The starting design is an antibody Fv set against an actinomycete protein of the GNAT acetyltransferase family.

Target: MIVNLRRAAPSDADAVTQVLLRSREESALAVVHTPVEVRRWVGEDLIPGRCTWIALVDERIVGVAAVEDDWLVQHYVVPEAQEHGVGRALLDVAKEHSAGALQIHLYQRNVRAQRFYAAAGFVVTAAGNGEANPDGEPDLVMSWRQE

Starting design: VH: EVQLQQSGPELVQPGASVKISCKTSGYTFTNQTYHWVKQSHGKSLEWIGGIFPVIDYTSYKQSFKDKATLTVDKSSSTAYMELNSLTSEDSAVYYCATGTFVYWGQGTLVTVSA VL: DILLTQSPAILSVSPGERVSFSCRASQSSKRGRHWFQQRINGSPRLLIEYVSEIASGIPSRFSGSGSGTDFTLTINSVESEDIADYYCQQRQAGIKTFGSGTKLEIK

In silico complex, binder last:
Amino acid sequence: MIVNLRRAAPSDADAVTQVLLRSREESALAVVHTPVEVRRWVGEDLIPGRCTWIALVDERIVGVAAVEDDWLVQHYVVPEAQEHGVGRALLDVAKEHSAGALQIHLYQRNVRAQRFYAAAGFVVTAAGNGEANPDGEPDLVMSWRQE
Amino acid sequence: EVQLQQSGPELVQPGASVKISCKTSGYTFTNQTYHWVKQSHGKSLEWIGGIFPVIDYTSYKQSFKDKATLTVDKSSSTAYMELNSLTSEDSAVYYCATGTFVYWGQGTLVTVSA
Amino acid sequence: DILLTQSPAILSVSPGERVSFSCRASQSSKRGRHWFQQRINGSPRLLIEYVSEIASGIPSRFSGSGSGTDFTLTINSVESEDIADYYCQQRQAGIKTFGSGTKLEIK
């Protein structure tokens, strides 16, 4: 599977929205908001306001990663493209185009994601009981720093 | 459209504390990072620190770790910065900003009376 | 600590001229270089992010370039609305540093 990576452009907004919506069960963002709200946010905030990268396989957009400051605020791959290194390729680009530090917010119950980021050099640096997030889920921050 | 509205000017005594607010309005799908920046009269911009509200994750420039405290109230979408033990060197305009510094507040003038 | 030195401190040009702003960092950063405009009595405004990427809503007469420790902001044809102070910024290891600033004046 050959993965192409590039910055998201305004013309990618519909496809990026579909990646987010198709990752719905794993994304609090897609659970809380309607598809119309997600599309508006993608076009007005995510693409123009963040450092947003897309992954393409066979010219189809299958994944997205977005960086705000030191935060990896979006990192999703459509189900059929998972387990093929797309998620890691997006993460590597995010690291490369960061200021040498990245943080990600995760739910503690998401053990698969925690294992993925740990293998990529992230470590837990904070934990919470969930009072600050809309789902009330116990959560944590994992952090990576460039050597 | 995202907008940041800061609290009004402050005239304070040396040794006192001040708490500045920065209220976010407009559409936002996720929590915003809030940065604080100091600008003394006739001088450059100086980053103080930032807070990511989801878990109150903070970072500070070393010189401000004992001077500034960043907090957030998520129910009102408001970020706060408290400056303690004020001296004349703390007289400045203080800005809040979000994200990668795409959106900025209008600034808050703090004057520490001599 | 990272130091960003901008030179010159003041640029004085005529309308329509091309002008370049220089920023030199004490440490290299691959893509952590950004530029801001601040008009008199205004808040800072993001112009260029990640060395050369023009921010949303910024006129195309603005451009950025550079590598290693030396970075440049260019206005291809200066307009009167461009009278402002200009700051570079470096982001490295989670720390944000602003440059000393360059004032643009119109002759």

Binder residues carry H: or L: for the heavy or light chain, numbered sequentially along each, and unprefixed residues belong to the target. Every structure and every effect on binding here is computed, not measured.

In the starting model, H:Y27 and H:F29 rest against the helix bearing W41, while H:F52, H:V54, H:I55 and H:Y57 cover a strand surface including W71, H105 and V141. CDR-H3 meets the acidic stretch E68, D69 and D70. L:K96 forms salt bridges with both aspartates, and L:E53 pairs with R7.

Is predicted binding up, down or flat after H:T100N? Up, so this becomes the running best. The CDR-H3 threonine only lies against E68, whereas asparagine also hydrogen-bonds to the D69 backbone. Its amide plausibly reaches what the shorter threonine cannot.

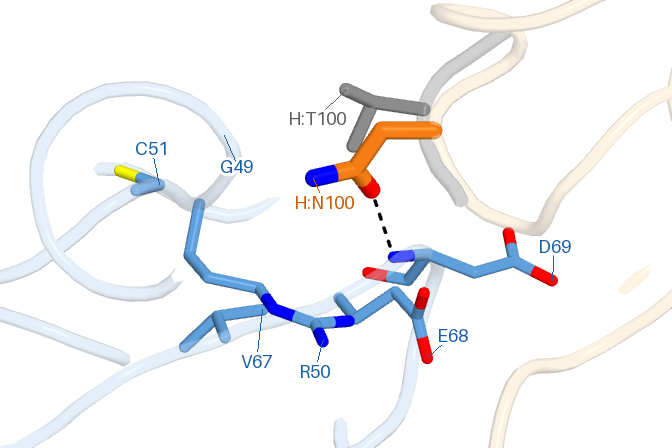
H:T100N beside V67, E68 and D69, with the old side chain gray, the new one orange and target residues blue. The close-ups each come from a single predicted structure, whose polar contacts are dashed; the text goes by what most predictions agree on, which may be fewer bonds.

Say we build in H:D56L+L:Y50Q: does the model show a gain, a loss or no real change? A loss. H:L56 touches A132 as the aspartate does, while L:Q50 trades the tyrosine's contact with C51 for H97 and its backbone. Losing the ring may hurt, but neither replacement is tested alone.

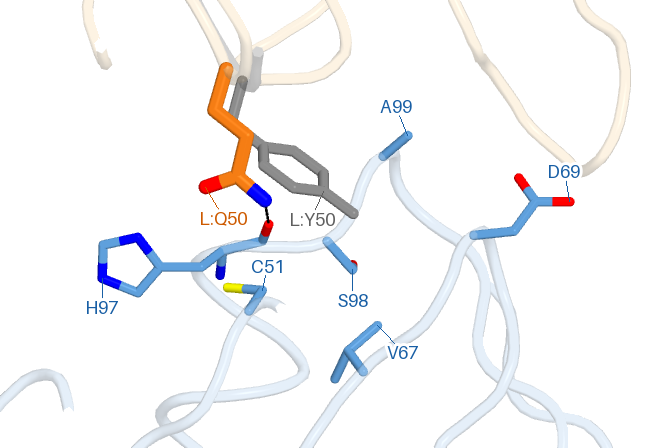
L:Y50Q near C51 and H97.

Is binding expected to be better after H:N100D+L:R31K? No, about the same, so the running best stands. Aspartate preserves the asparagine's contacts with E68 and D69. In CDR-L1, the arginine's contact with H97 disappears, and lysine only grazes S98 and A99.

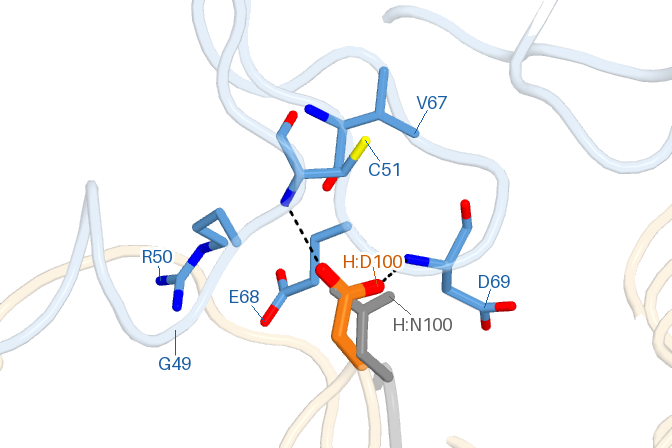
H:N100D beside E68 and D69.

Does H:N100D alone strengthen predicted binding? No, it gets far weaker, and the model cannot place the binder reliably. A carboxylate beside E68 and D69 may be repelled. L:R31K apparently offsets the cost in the previous variant, though the contacts do not show how.

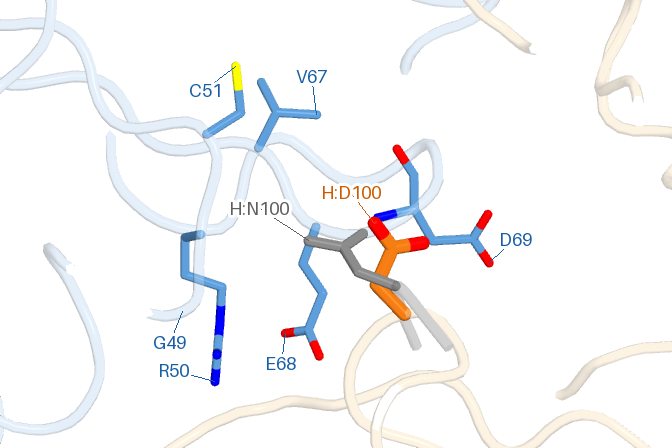
H:N100D among R50, V67, E68 and D69.

Is H:P53F+H:N100W neutral in the model? No, it is highly detrimental, leaving no trustworthy pose. Tryptophan may be too large for the site beside E68. H:P53 has no steady target contact, but its loss could reshape CDR-H2, so either replacement may be responsible.

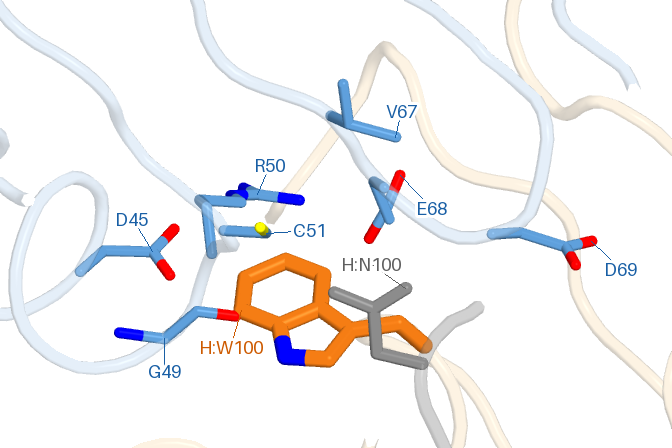
H:N100W laid onto the earlier design's pose, near R50, E68 and D69.

Does H:F52Y make for better predicted binding? No, it stays about the same, and phenylalanine is retained. Either ring sits against W71, suggesting that the aromatic surface does the work and the hydroxyl adds little.

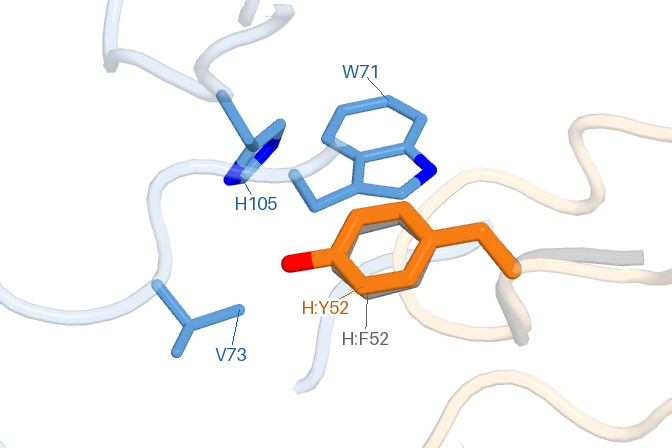
H:F52Y with W71, V73 and H105.

Which way does computed binding move after H:V102H+L:G32H? Far up, and both are carried forward. H:H102 merely brushes G49, like the valine. In CDR-L1, glycine scarcely reaches A99, but L:H32 nestles against S98 and A99 and hydrogen-bonds to the backbone from H97 through A99. A polar ring meeting exposed backbone is the likelier explanation, though it is not isolated. Meanwhile, H:N100 loses its bond to D69 in this model.

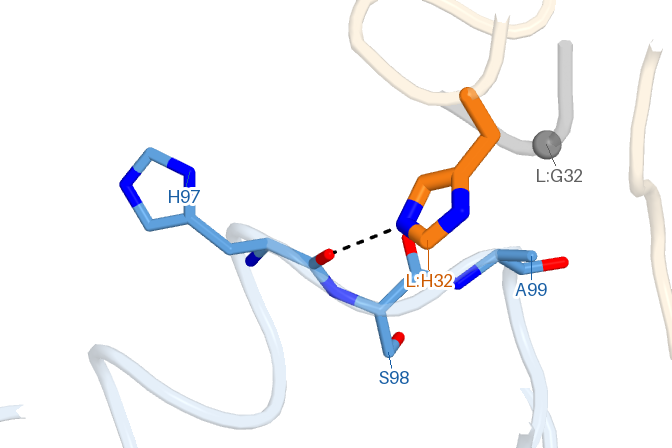
L:G32H beside H97, S98 and A99.

Suppose we introduce H:N100H: a predicted gain, a loss or neither? A large loss. Asparagine fits against E68, whereas histidine yields no dependable pose. The ring probably demands more room than this site offers.

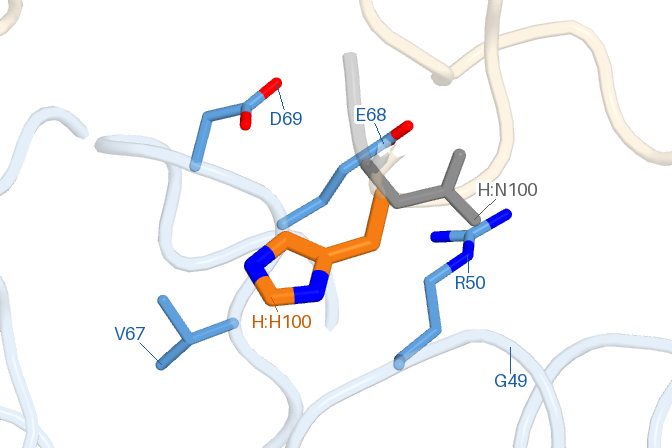
H:N100H near V67, E68 and D69.

Is modelled binding better after H:Y57F, or not? It is far worse. The CDR-H2 ring still contacts W71, Q103, A126 and V141, but the hydrogen bond to S143 is gone. Since only the hydroxyl is removed, a polar anchor on these strands seems important.

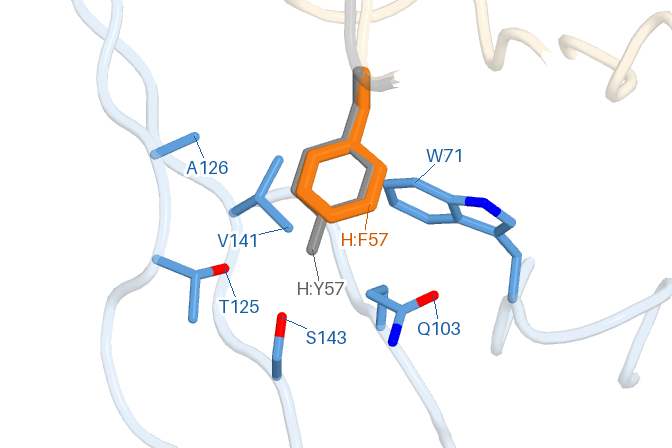
H:Y57F among W71, Q103, A126, V141 and S143.

Does H:N100Y strengthen binding in the model? No, it weakens it greatly. The asparagine's fit against E68 gives way to an uncertain placement of the binder. Another ring faring badly here supports the idea of limited space.

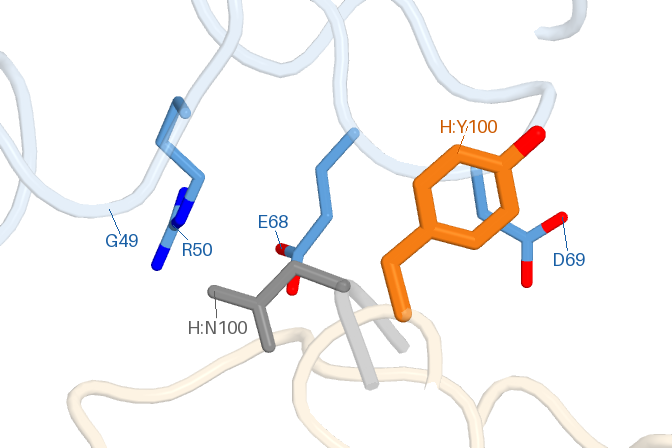
H:N100Y with G49, R50, E68 and D69.

Is H:Y27E+H:N100T neutral for predicted binding? No, it is detrimental. In CDR-H1, a glancing contact with R40 becomes one with D45, bringing acid toward acid. H:T100 still touches E68 but reverses an earlier improvement, so both replacements could contribute.

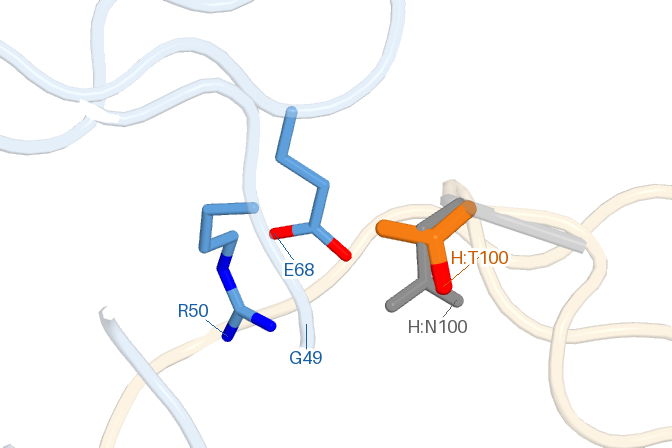
H:N100T beside G49, R50 and E68.

Should we expect H:Y27L+H:F52H to bind better? No, the prediction is far worse, with no convincing pose. H:Y27 only skims R40 in the running best, while H:F52 leans on W71, where a smaller, more polar histidine may serve poorly. The two effects cannot be separated.

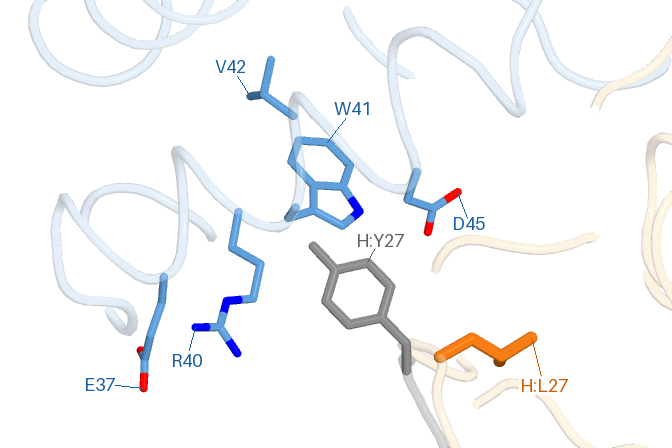
H:Y27L laid onto the earlier design's pose, near E37, R40 and W41.

Up, down or flat: where does predicted binding go after H:Q32E? Down. This CDR-H1 glutamine hardly reaches E68. Glutamate gains a salt bridge with R50 but puts negative charge close to E68, and that repulsion may outweigh the new pairing.

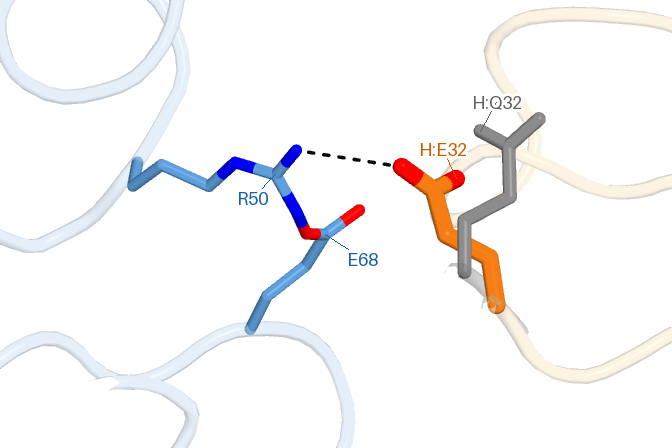
H:Q32E with R50 and E68.

Say we engineer H:I55F into the binder: a computed gain, a loss or no real change? A gain, and it joins the running best. Isoleucine already covers A126, A127, D139 and L140, and phenylalanine extends that reach to G128, A132 and V141. A broad ring plausibly suits a surface rich in small side chains. H:Y57 loses its bond to S143, so that particular partner seems dispensable.

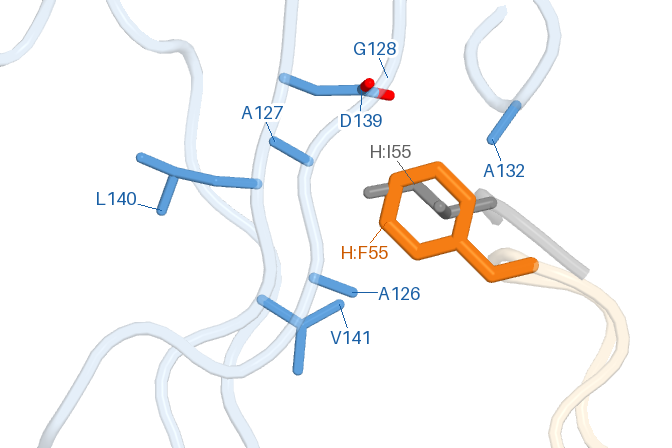
H:I55F with A126, A127, G128, A132, D139, L140 and V141.

Is predicted binding better after H:Q32R+H:T33V? Better, yes, and both are kept. Where glutamine makes only faint contact, arginine forms salt bridges with D45 and E68, despite sitting near the like charge of R50. Valine lies against E68 and D69, giving up the threonine's backbone hydrogen bond to E68. Charge pairing is an attractive explanation, but valine may share the credit.

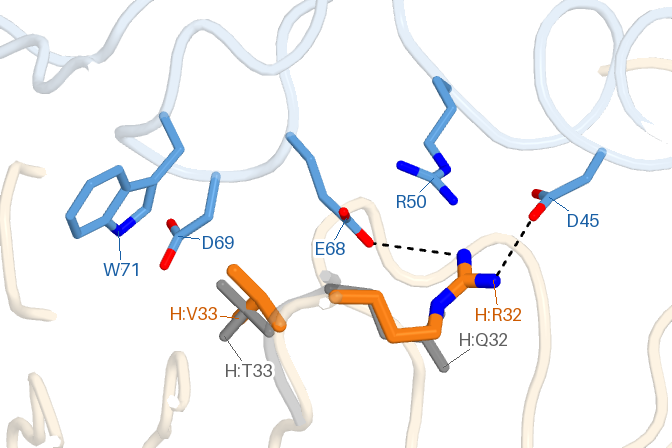
H:Q32R+H:T33V near D45, R50, E68 and D69.

Does H:F52L+L:R91K strengthen computed binding? No, it becomes far weaker. Leucine still touches W71, and in CDR-L3 lysine gains salt bridges with D69 and D70 where arginine only grazes A99. Those contacts do not explain the drop. The missing aromatic ring may matter, as may a lost hydrogen bond between H:Y57 and T125.

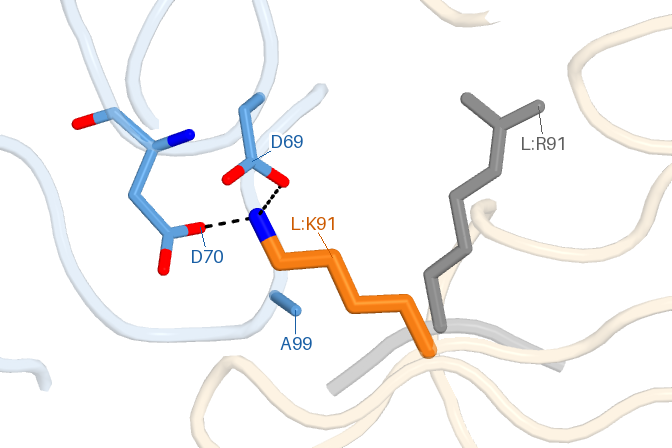
L:R91K beside D69, D70 and A99.

Is H:V33H neutral as far as predicted binding goes? Yes, roughly neutral, so valine stays. Histidine keeps the contacts with E68 and D69 and adds a hydrogen bond to D69, which perhaps only repays the cost of displacing water.

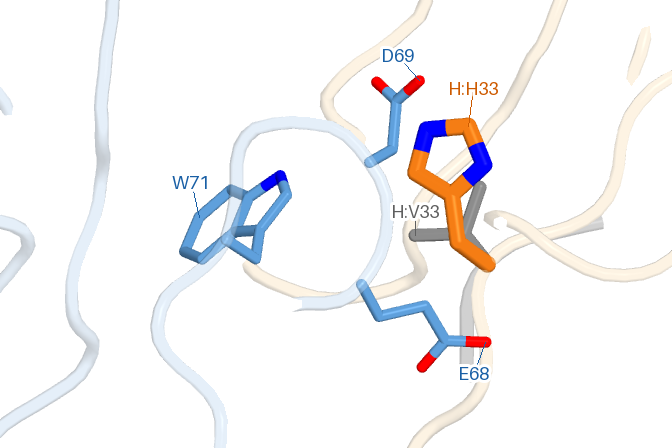
H:V33H with E68, D69 and W71.

The overall best design carries H:Q32R+H:T33V+H:I55F+H:T100N+H:V102H+L:G32H. Its interface is modelled with confidence, and it is predicted to bind far better than the start.

Final design: VH: EVQLQQSGPELVQPGASVKISCKTSGYTFTNRVYHWVKQSHGKSLEWIGGIFPVFDYTSYKQSFKDKATLTVDKSSSTAYMELNSLTSEDSAVYYCATGNFHYWGQGTLVTVSA VL: DILLTQSPAILSVSPGERVSFSCRASQSSKRHRHWFQQRINGSPRLLIEYVSEIASGIPSRFSGSGSGTDFTLTINSVESEDIADYYCQQRQAGIKTFGSGTKLEIK

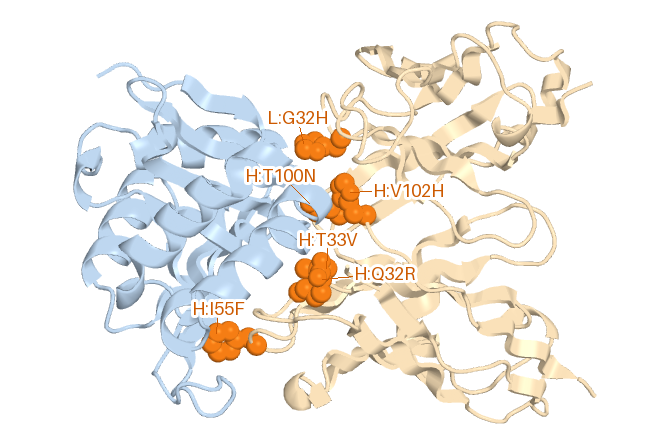
The final complex, with the target pale blue, the binder pale orange and side chains that differ from the start as orange spheres.

So what does this target want from a binder? On its strands, the predictions favor aromatic CDR-H2 side chains: phenylalanine or tyrosine at H:52 against W71, phenylalanine at H:55 across the A126 to G128 patch, and tyrosine at H:57 with its hydroxyl intact. Beside E68 they favor a compact, neutral amide at H:100. They also favor arginine at H:32, reaching D45 and E68, and histidine at L:32 against the backbone around S98, although these are tested only alongside H:V33 and H:H102, respectively. H:F29 against W41, L:E53 with R7 and L:K96 with D69 are present in both the starting and final models, but are untested.

The predictions disfavor rings at H:100, a lone added acid at H:32 or H:100, and removing the H:Y57 hydroxyl. Leucine and histidine at H:52 are also suspect, on the evidence of paired replacements. An extra salt bridge or hydrogen bond does not by itself ensure better predicted binding.